# Substitutions in a minibinder against an Algoriphagus thioredoxin family protein

The target is a thioredoxin family protein from unclassified Algoriphagus.

Target sequence, possibly a single domain: MSTLPKTKVKILHSSCCSIFPPIREQVERVAAGKNIQVEVEELSEMKDTMLYGALRFPSLVIHGKVYSYDEYAEDEKLVALLK

Starting binder: SEEREEERVIRALEELAEREGSSAAELILEAAKRNPEFARVYFRALREFARKGGRDPRDFRRIVRELAPDFGGQHVDMMAEAGLEVVEYMRAQQ

Computed backbone of the complex, before any changes:
Amino acid sequence: MSTLPKTKVKILHSSCCSIFPPIREQVERVAAGKNIQVEVEELSEMKDTMLYGALRFPSLVIHGKVYSYDEYAEDEKLVALLK
Amino acid sequence: SEEREEERVIRALEELAEREGSSAAELILEAAKRNPEFARVYFRALREFARKGGRDPRDFRRIVRELAPDFGGQHVDMMAEAGLEVVEYMRAQQ
């Protein structure tokens, strides 16, 4: 069916919180608007979040780089990270 | 210089992870590779810790909480464990 490669997105949440903002839904929405295929994984365990060196939460891992979600929360900025 | 000091810290982390089997050092090393901002924060914390004597993990925890306030206690404890190991390793090397 689809032959386009998927952009892998990891959403890193703080292990001290049980409520996560709907970042997956935002990522999937903005990706669909640009015809970008994404694969989203949400991680909150200390071993996973420490491994990527996240300093702030939520954070995003896209193309192997770590970003603070708060800095890229606007749809236009977020979609730029996915390309 | 600061770059030489950081190189010594990286080497200490590598030795602790490889020869001592330190999982704390291994995680810090991997984090630093993936996120240069994490590396800068951690090295800054180590420098301040060493200035305060580099022996009391309560000092390291305090420093890390100021620099990375979103971390829970497990993150802070693991960073402090590796930090103490690094300082001890570097002292043994003179």
């Amino acid at each position: 069916m689809s032959t386009l490669p998927k952009t892998k997105v990891k959403i890193l949440h703080s292990s001290c919180c049980s409520i996560f903002p709907p970042i997956r839904e935002q990522v999937e929405r903005v990706a669909a608007g640009k015809n970008i295929q994404v694969e989203v994984e949400e991680l909150s365990e200390m071993k996973d979040t420490m491994l990527y060196g996240a300093l702030r939460f939520p954070s995003l891992v896209i193309h192997g780089k770590v970003y603070s979600y708060d800095e890229y929360a606007e749809d236009e900025k977020l979609v730029a990270l996915l390309k | 210089s600061e770059e030489r000091e950081e190189e010594r810290v990286i080497r200490a982390l590598e030795e602790l992870a490889e020869r001592e089997g330190s999982s704390a050092a291994e995680l810090i090393l991997e984090a630093a590779k993936r996120n240069p901002e994490f590396a800068r924060v951690y090295f800054r914390a180590l420098r301040e810790f060493a200035r305060k004597g580099g022996r009391d993990p309560r000092d390291f925890r305090r420093i890390v909480r100021e620099l990375a306030p979103d971390f829970g206690g497990q993150h802070v404890d693991m960073m402090a464990e590796a930090g103490l190991e690094v300082v001890e390793y570097m002292r043994a090397q003179q």

All structures and binding effects here are computed rather than measured, so however plausible, they remain predictions.

## Arginine 34 to tryptophan, aspartate 70 to tyrosine

The binder's Arg34, in helix 2, rests against target Leu51 and Tyr52. Its loop residue Asp70 contacts target Arg56 and hydrogen bonds to the backbone of target Phe57. This variant is predicted to lose much of its affinity.

No reliable bound structure emerges. Two bulky aromatics may fit poorly where charged residues sat, but their effects cannot be separated. The starting binder remains the working design.

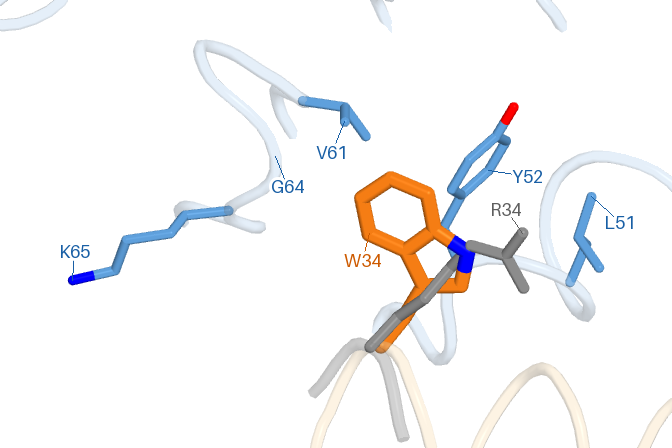
Arginine 34 to tryptophan, with the old side chain gray, the new one orange, and target residues including Leu51 and Tyr52 blue. Throughout, dashed lines are the polar contacts of just the one model drawn; a bond that most other predictions lack is treated as absent in the text.

## Arginine 34 to leucine

Here only the binder's Arg34, beside target Leu51 and Tyr52, changes. If leucine goes in, the working design is expected to be the better binder.

The variant cannot be placed with confidence. Leucine is hydrophobic but shorter, so arginine's reach or polar tip may matter.

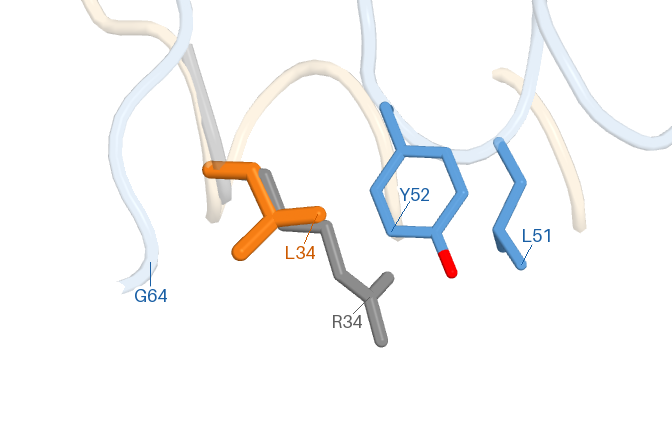
Arginine 34 to leucine, near target Leu51, Tyr52 and Gly64.

## Leucine 27 to tyrosine, alanine 31 to leucine, glutamate 37 to phenylalanine

Binder Leu27 and Ala31, in helix 2, graze the target around Met50 and Leu51, while binder Glu37, in helix 3, lies against target Leu55. The prediction for these three substitutions: a far poorer binder than the working design.

The binding mode is uncertain. All three side chains grow, which could hold the helices away from the target.

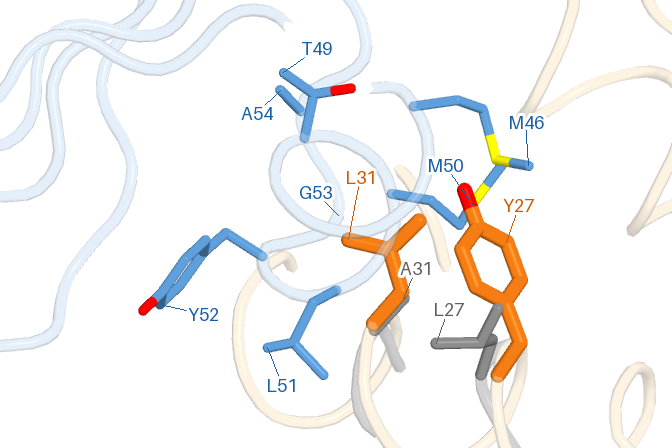
Leucine 27 to tyrosine and alanine 31 to leucine, overlaid on the earlier design's pose near target Met50, Leu51 and Gly53.

## Serine 23 to glutamate, glutamine 74 to glutamate

Binder Ser23, in helix 2, has no steady target contact, and binder Gln74, in helix 5, leans on target Met46. The predicted call for the two glutamates is greatly enhanced binding.

Binder Glu23 forms a salt bridge with target Lys47, which binder Leu27 now also contacts. Glu74 stays against target Met46. The new charge pair is the likeliest explanation, although neither substitution is tested alone. Both enter the working design.

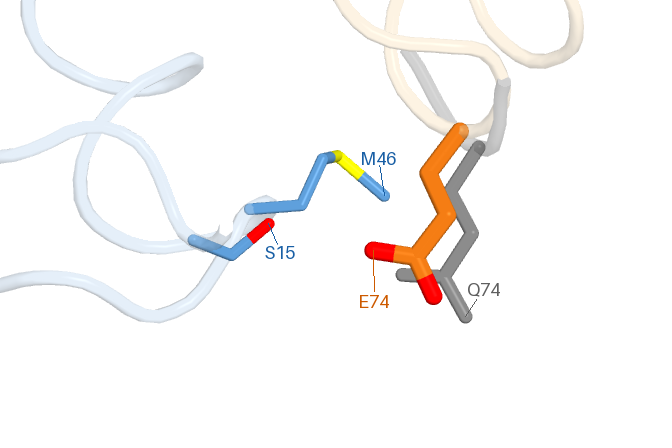
Glutamine 74 to glutamate, with target Ser15 and Met46.

## Glutamate 30 to aspartate, asparagine 35 to aspartate, glutamate 74 to leucine

Binder Glu30 and Glu74 touch target Leu51 and Met46, respectively. The binder's loop residue Asn35 hydrogen bonds to the backbone of target Gly53 and contacts target Val66. With these substitutions included, the binder is predicted to fall far short of the working design.

There is no dependable pose to inspect. One possible cost is that aspartate cannot donate a hydrogen bond as asparagine can.

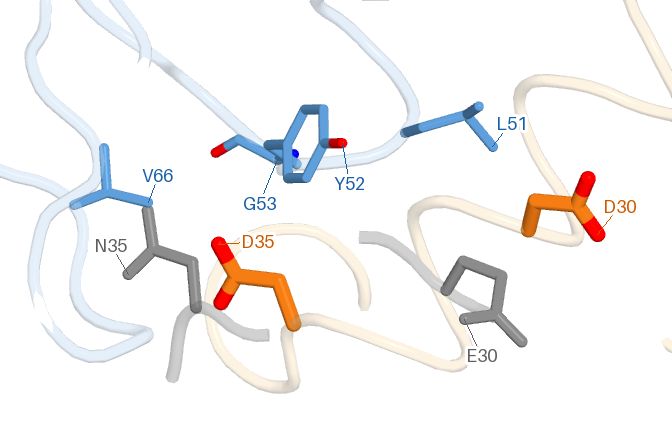
Asparagine 35 to aspartate and glutamate 30 to aspartate, near target Leu51, Gly53 and Val66.

## Histidine 75 to asparagine

Binder His75, in helix 5, sits among target Met46, Met50 and Phe57 and hydrogen bonds to target Thr49. The asparagine variant is expected to lose affinity.

Asn75 keeps only the Met50 contact. Binder Asp70 and Phe71 also let go of target Phe57, though binder Glu74 gains a hydrogen bond to target Ser15. The histidine ring probably combines packing and hydrogen bonding across a gap the smaller amide cannot span.

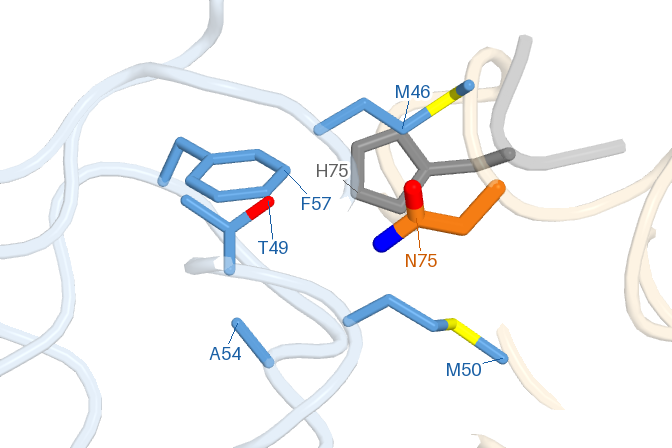
Histidine 75 to asparagine, among target Met46, Thr49, Met50 and Phe57.

## Alanine 68 to valine

Ala68, in a binder loop, just brushes target Leu55. If valine replaces it, the working design is predicted to be outperformed.

Val68 itself only skims target Leu55 and Arg56, but its neighbors change partners. Binder Asp70 gains a salt bridge to target Arg56, binder Gly72 a backbone hydrogen bond to target Leu55, and binder Glu74 a hydrogen bond to target Ser14. Meanwhile, binder Val41 leaves target Leu55, and binder Asp70 and Phe71 leave target Phe57. The branched side chain may work indirectly by resettling the loop. Val68 is carried forward.

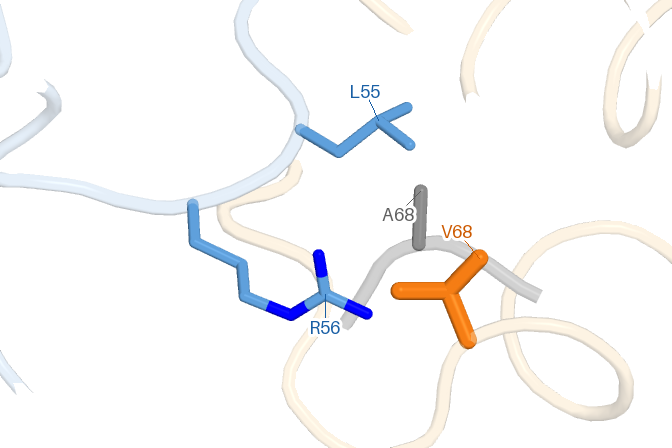
Alanine 68 to valine, with the old binder overlaid on the new pose beside target Leu55 and Arg56.

## Arginine 34 to methionine, glutamate 37 to tyrosine

Binder Arg34 covers target Leu51 and Tyr52, while binder Glu37 touches target Leu55 and now has a salt bridge to target Arg56. Methionine and tyrosine here: a much poorer predicted binder than the working design.

Met34 keeps target Tyr52 but trades Leu51 for Gly64 and Val66. Tyr37 keeps target Leu55 but loses the salt bridge. Either loss could contribute.

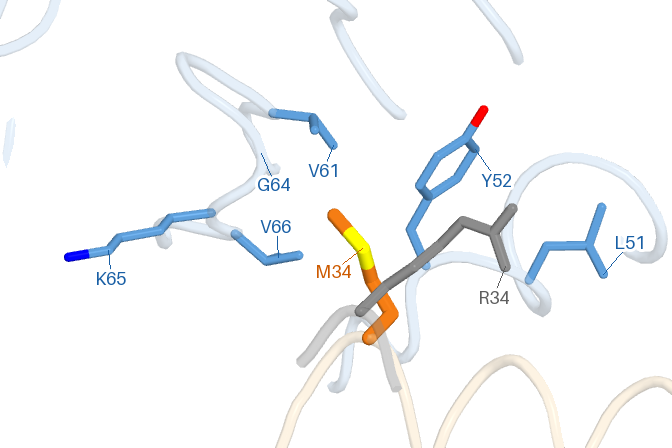
Arginine 34 to methionine, near target Leu51, Tyr52, Gly64 and Val66.

## Asparagine 35 to tyrosine, valine 68 to phenylalanine

Both positions lie in binder loops, with Asn35 hydrogen bonded to the backbone of target Gly53 and Val68 grazing target Leu55 and Arg56. The predicted call is sharply reduced binding.

No trustworthy complex results. The rings may be too large for these loops, and tyrosine is unlikely to reproduce asparagine's short reach to the target backbone.

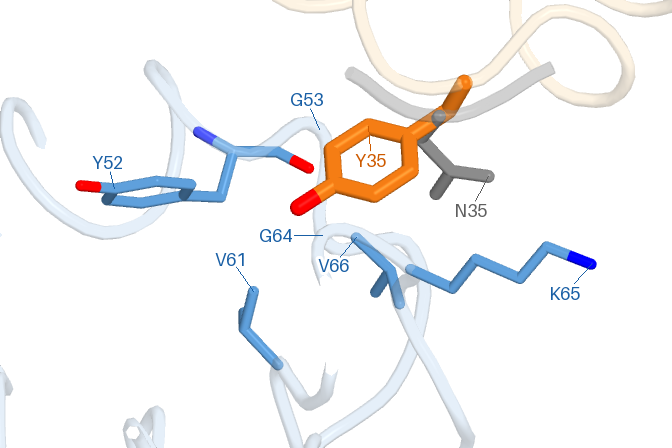
Asparagine 35 to tyrosine, overlaid on the earlier design's pose near target Tyr52, Gly53 and Val66.

## Glutamate 37 to threonine

This substitution isolates binder Glu37, the partner of target Leu55 and Arg56. As long as threonine is included, the binder is expected to underperform the working design.

Thr37 still touches Leu55, but the salt bridge disappears, as do the hydrogen bonds from binder Gly72 to target Leu55 and from binder Glu74 to target Ser14. This suggests that glutamate's charge and length add something beyond packing.

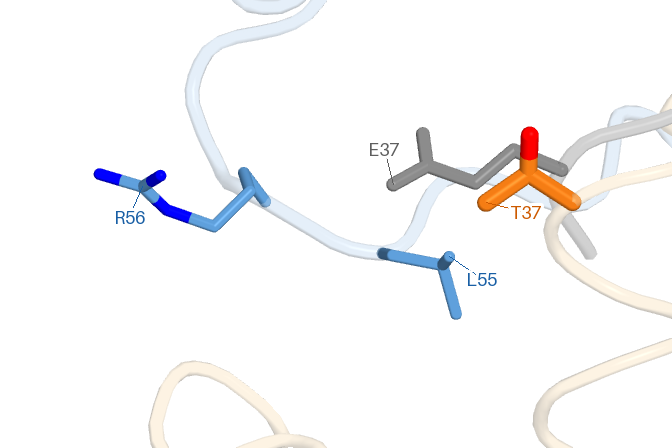
Glutamate 37 to threonine, beside target Leu55 and Arg56.

## Asparagine 35, phenylalanine 71 and methionine 78 to tyrosine

Binder Asn35 meets target Gly53 and Val66, the binder's loop residue Phe71 rests on target Leu55, and binder Met78, in helix 5, only brushes target Met50. The triple tyrosine variant is predicted to lose a great deal of affinity.

Its placement is too uncertain for contacts to explain why. Losing the Asn35 hydrogen bond is again a suspect, as is putting hydroxyl groups against nonpolar target side chains.

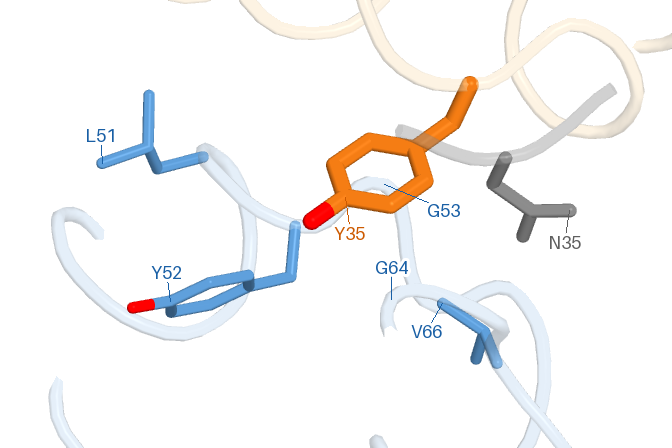
Asparagine 35 to tyrosine, with target Tyr52, Gly53 and Val66.

## Alanine 31 to glycine, glutamate 74 to glutamine, leucine 84 to methionine

Binder Ala31 shares a backbone hydrogen bond with target Leu51. Binder Glu74 hydrogen bonds to target Ser14, Ser15 and Thr49 and touches target Phe57, while binder Leu84, in helix 5, has no regular target partner. If these substitutions go ahead, the working design is predicted to be roughly matched.

Gly31 keeps the backbone bond, Gln74 keeps the same partners, and Met84 stays unengaged. Position 74 therefore seems to need hydrogen bonding more than negative charge. None of the three is carried forward.

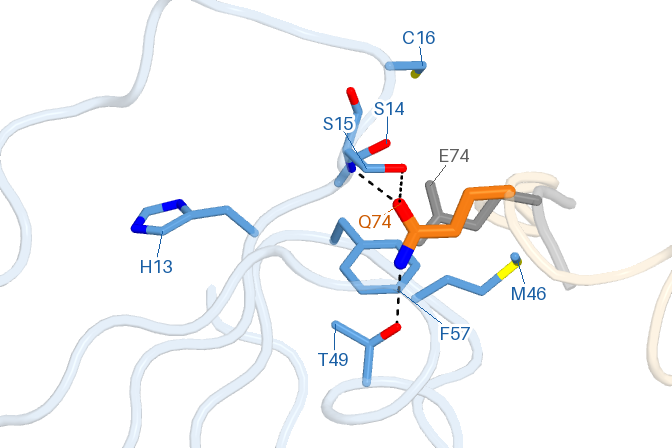
Glutamate 74 to glutamine, among target Ser14, Ser15, Thr49 and Phe57.

## Glutamate 37 to tryptophan, phenylalanine 38 to valine, phenylalanine 71 to isoleucine

All three binder residues contact target Leu55. Glu37 also pairs with target Arg56, and Phe38, in helix 3, reaches target Met50 and Gly53. The modelled result: likely a far poorer binder than the working design.

Trp37 turns to target Gly53 and Val66, giving up the salt bridge, and Val38 no longer reaches Met50. Ile71 stays on Leu55, but binder Glu30, Arg34 and Asn35 each lose a contact. Enlarging one side chain while shrinking its neighbor may unseat this part of the interface.

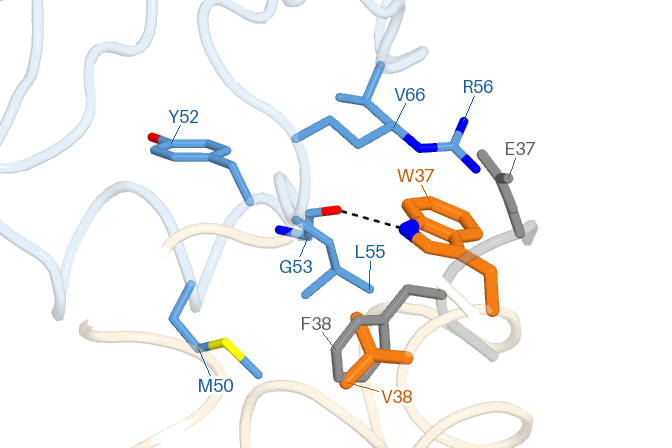
Phenylalanine 38 to valine and glutamate 37 to tryptophan, near target Met50, Gly53, Leu55 and Arg56.

## Asparagine 35 to isoleucine

Binder Asn35, which touches target Val66 and bonds to the backbone of target Gly53, now changes alone. The computed call is that isoleucine strongly reduces binding.

No convincing bound arrangement appears. Isoleucine is not much larger, but it is branched and has no side chain hydrogen bonding, which supports the idea that the amide's link to Gly53 helps anchor the binder.

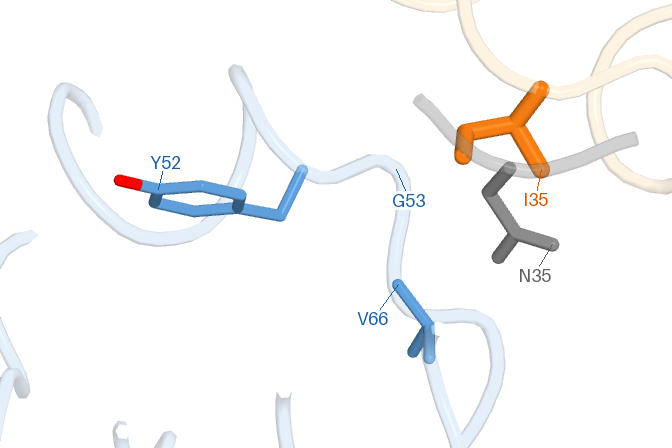
Asparagine 35 to isoleucine, beside target Tyr52, Gly53 and Val66.

## Arginine 34 to leucine in the updated working design

Binder Arg34 still lies across target Leu51 and Tyr52, now in a binder carrying Glu23, Val68 and Glu74. With leucine included, the binder is predicted to trail the working design by a wide margin.

Leu34 touches only Tyr52, and binder Phe38 comes off target Leu55. Arginine's long, flexible chain apparently spans both of its partners in a way leucine cannot.

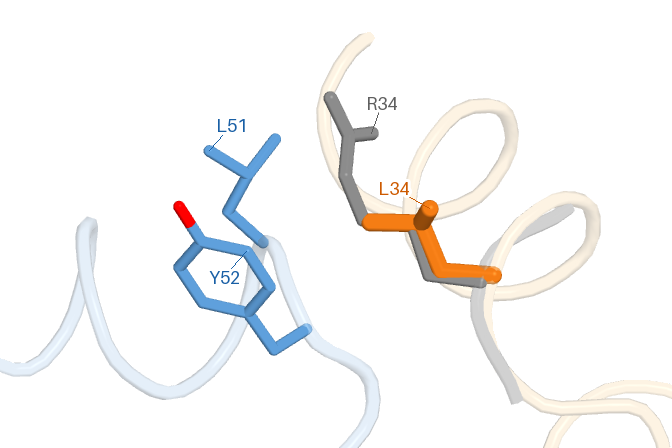
Arginine 34 to leucine, beside target Leu51 and Tyr52.

## Arginine 34 to valine, glutamate 74 to lysine

Binder Arg34 contacts target Leu51 and Tyr52, and binder Glu74 hydrogen bonds to target Ser14, Ser15 and Thr49. This variant is expected to suffer a large drop in affinity.

Val34 retains only Tyr52. Lys74 loses the hydrogen bonds and merely skims target Ser15 and Met46, while binder Asp70 loses its salt bridge to target Arg56. Lysine cannot accept hydrogen bonds as glutamate and glutamine do, so both substitutions may carry a cost.

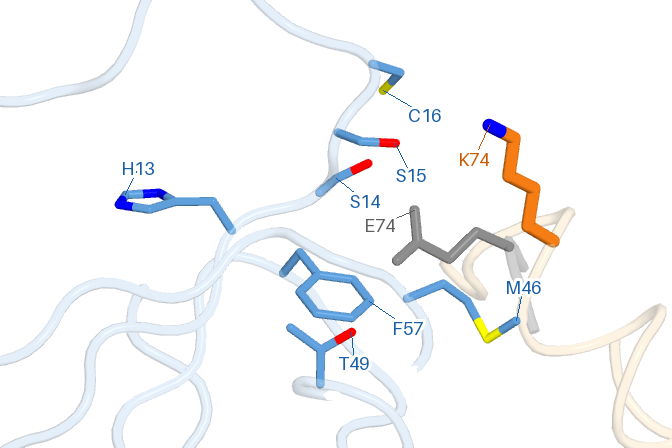
Glutamate 74 to lysine, near target Ser14, Ser15, Met46 and Thr49.

## Isoleucine 28 to tryptophan, arginine 34 to valine, methionine 78 to valine

Binder Ile28, in helix 2, sits against target Met50, which binder Met78 grazes. Binder Arg34 covers target Leu51 and Tyr52. If all three change, the working design is predicted to be much the better binder.

Val78 makes firmer contact with Met50, but Trp28 finds no stable target partner. Val34 again misses Leu51, and binder Phe38 leaves target Leu55. The lost packing probably outweighs the gain.

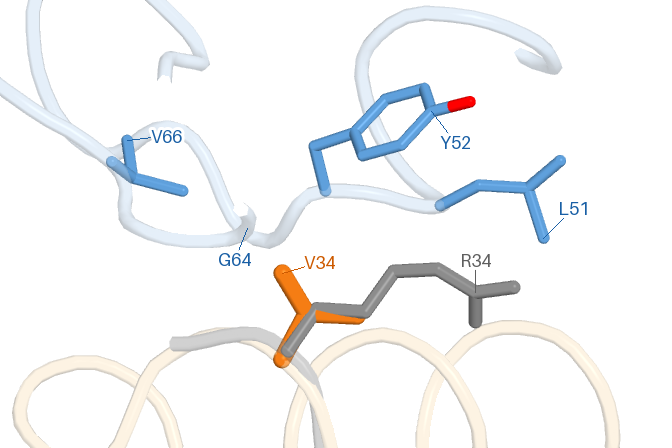
Arginine 34 to valine, with target Leu51, Tyr52, Gly64 and Val66.

## Glutamate 37 to glutamine, phenylalanine 38 to tyrosine

Binder Glu37 touches target Leu55 and pairs with target Arg56, while binder Phe38 lies on target Met50, Gly53 and Leu55. The prediction for this pair: a far weaker binder than the working design.

Gln37 loses the salt bridge and hardly reaches Leu55, and Tyr38 loses Met50. Although both substitutions are chemically modest, one removes a charge and the other adds a hydroxyl to a largely nonpolar site. Either could matter.

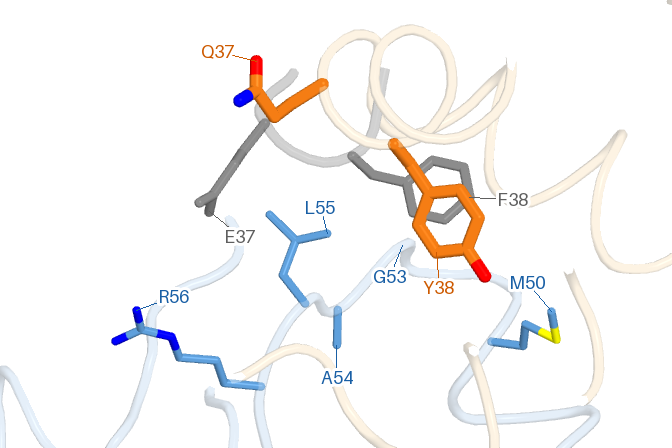
Phenylalanine 38 to tyrosine and glutamate 37 to glutamine, near target Met50, Gly53, Leu55 and Arg56.

## Glutamate 26 to tyrosine, phenylalanine 71 to leucine, aspartate 77 to serine

Binder Glu26, in helix 2, and Asp77, in helix 5, make no lasting target contact, while binder Phe71 rests on target Leu55. The predicted call is enhanced binding.

Tyr26 now lies against target Leu51, Leu71 keeps Leu55, and Ser77 remains unengaged. Binder Val41 returns to Leu55, and binder Glu74 and Met78 settle against target Met46. The added packing plausibly outweighs the loss of binder Asp70's salt bridge and binder Gly72's backbone bond, though no single substitution can take the credit. All three enter the working design.

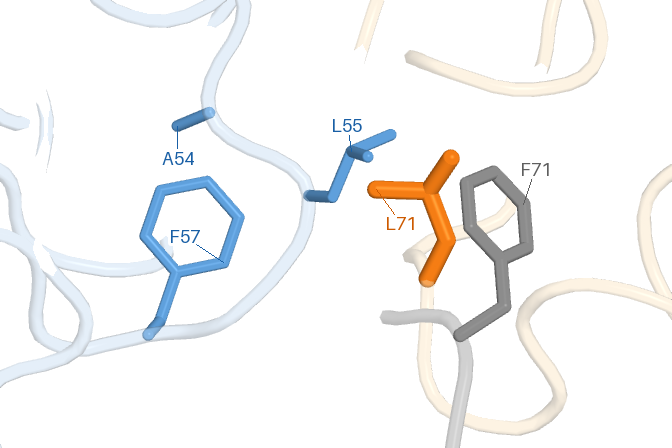
Phenylalanine 71 to leucine, with the old binder overlaid on the new pose near target Ala54, Leu55 and Phe57.

## The final design

The best design overall carries Glu23, Tyr26, Val68, Leu71, Glu74 and Ser77. It is predicted to bind far better than the starting binder, and its interface is modelled with confidence.

Final binder: SEEREEERVIRALEELAEREGSEAAYLILEAAKRNPEFARVYFRALREFARKGGRDPRDFRRIVRELVPDLGGEHVSMMAEAGLEVVEYMRAQQ

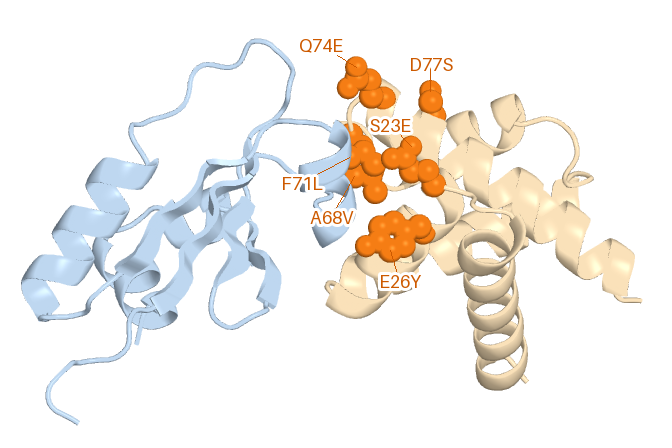
The whole final complex, with the target pale blue, the binder pale orange, and the side chains that differ from the start as orange spheres.

## What this target wants from a binder

The predictions favor close packing around target Met46, Met50, Leu51 and Leu55. Binder Phe38 spans Met50 and Leu55, supported by aliphatic side chains at binder positions 41, 68 and 71. Binder Tyr26, Leu27, Glu30 and the long chain of Arg34 surround target Leu51, with a small residue at binder position 31 where the backbones meet. Binder His75 and Met78 cover the two target methionines.

They also favor specific polar partners: binder Asn35 for the backbone of target Gly53, binder His75 for target Thr49, and glutamates at binder positions 23 and 37 for target Lys47 and Arg56. Binder position 74 appears to accept glutamate or glutamine.

The clearest predicted losses, each isolated by a single substitution, come from leucine at binder position 34, isoleucine at 35, threonine at 37 and asparagine at 75. Replacing Phe38, enlarging Ala31, or putting leucine or lysine at 74 also looks unfavorable, though these appear only in combinations. Overall, the predictions favor keeping the central residues and adding contacts around them over forcing larger aromatics into their places.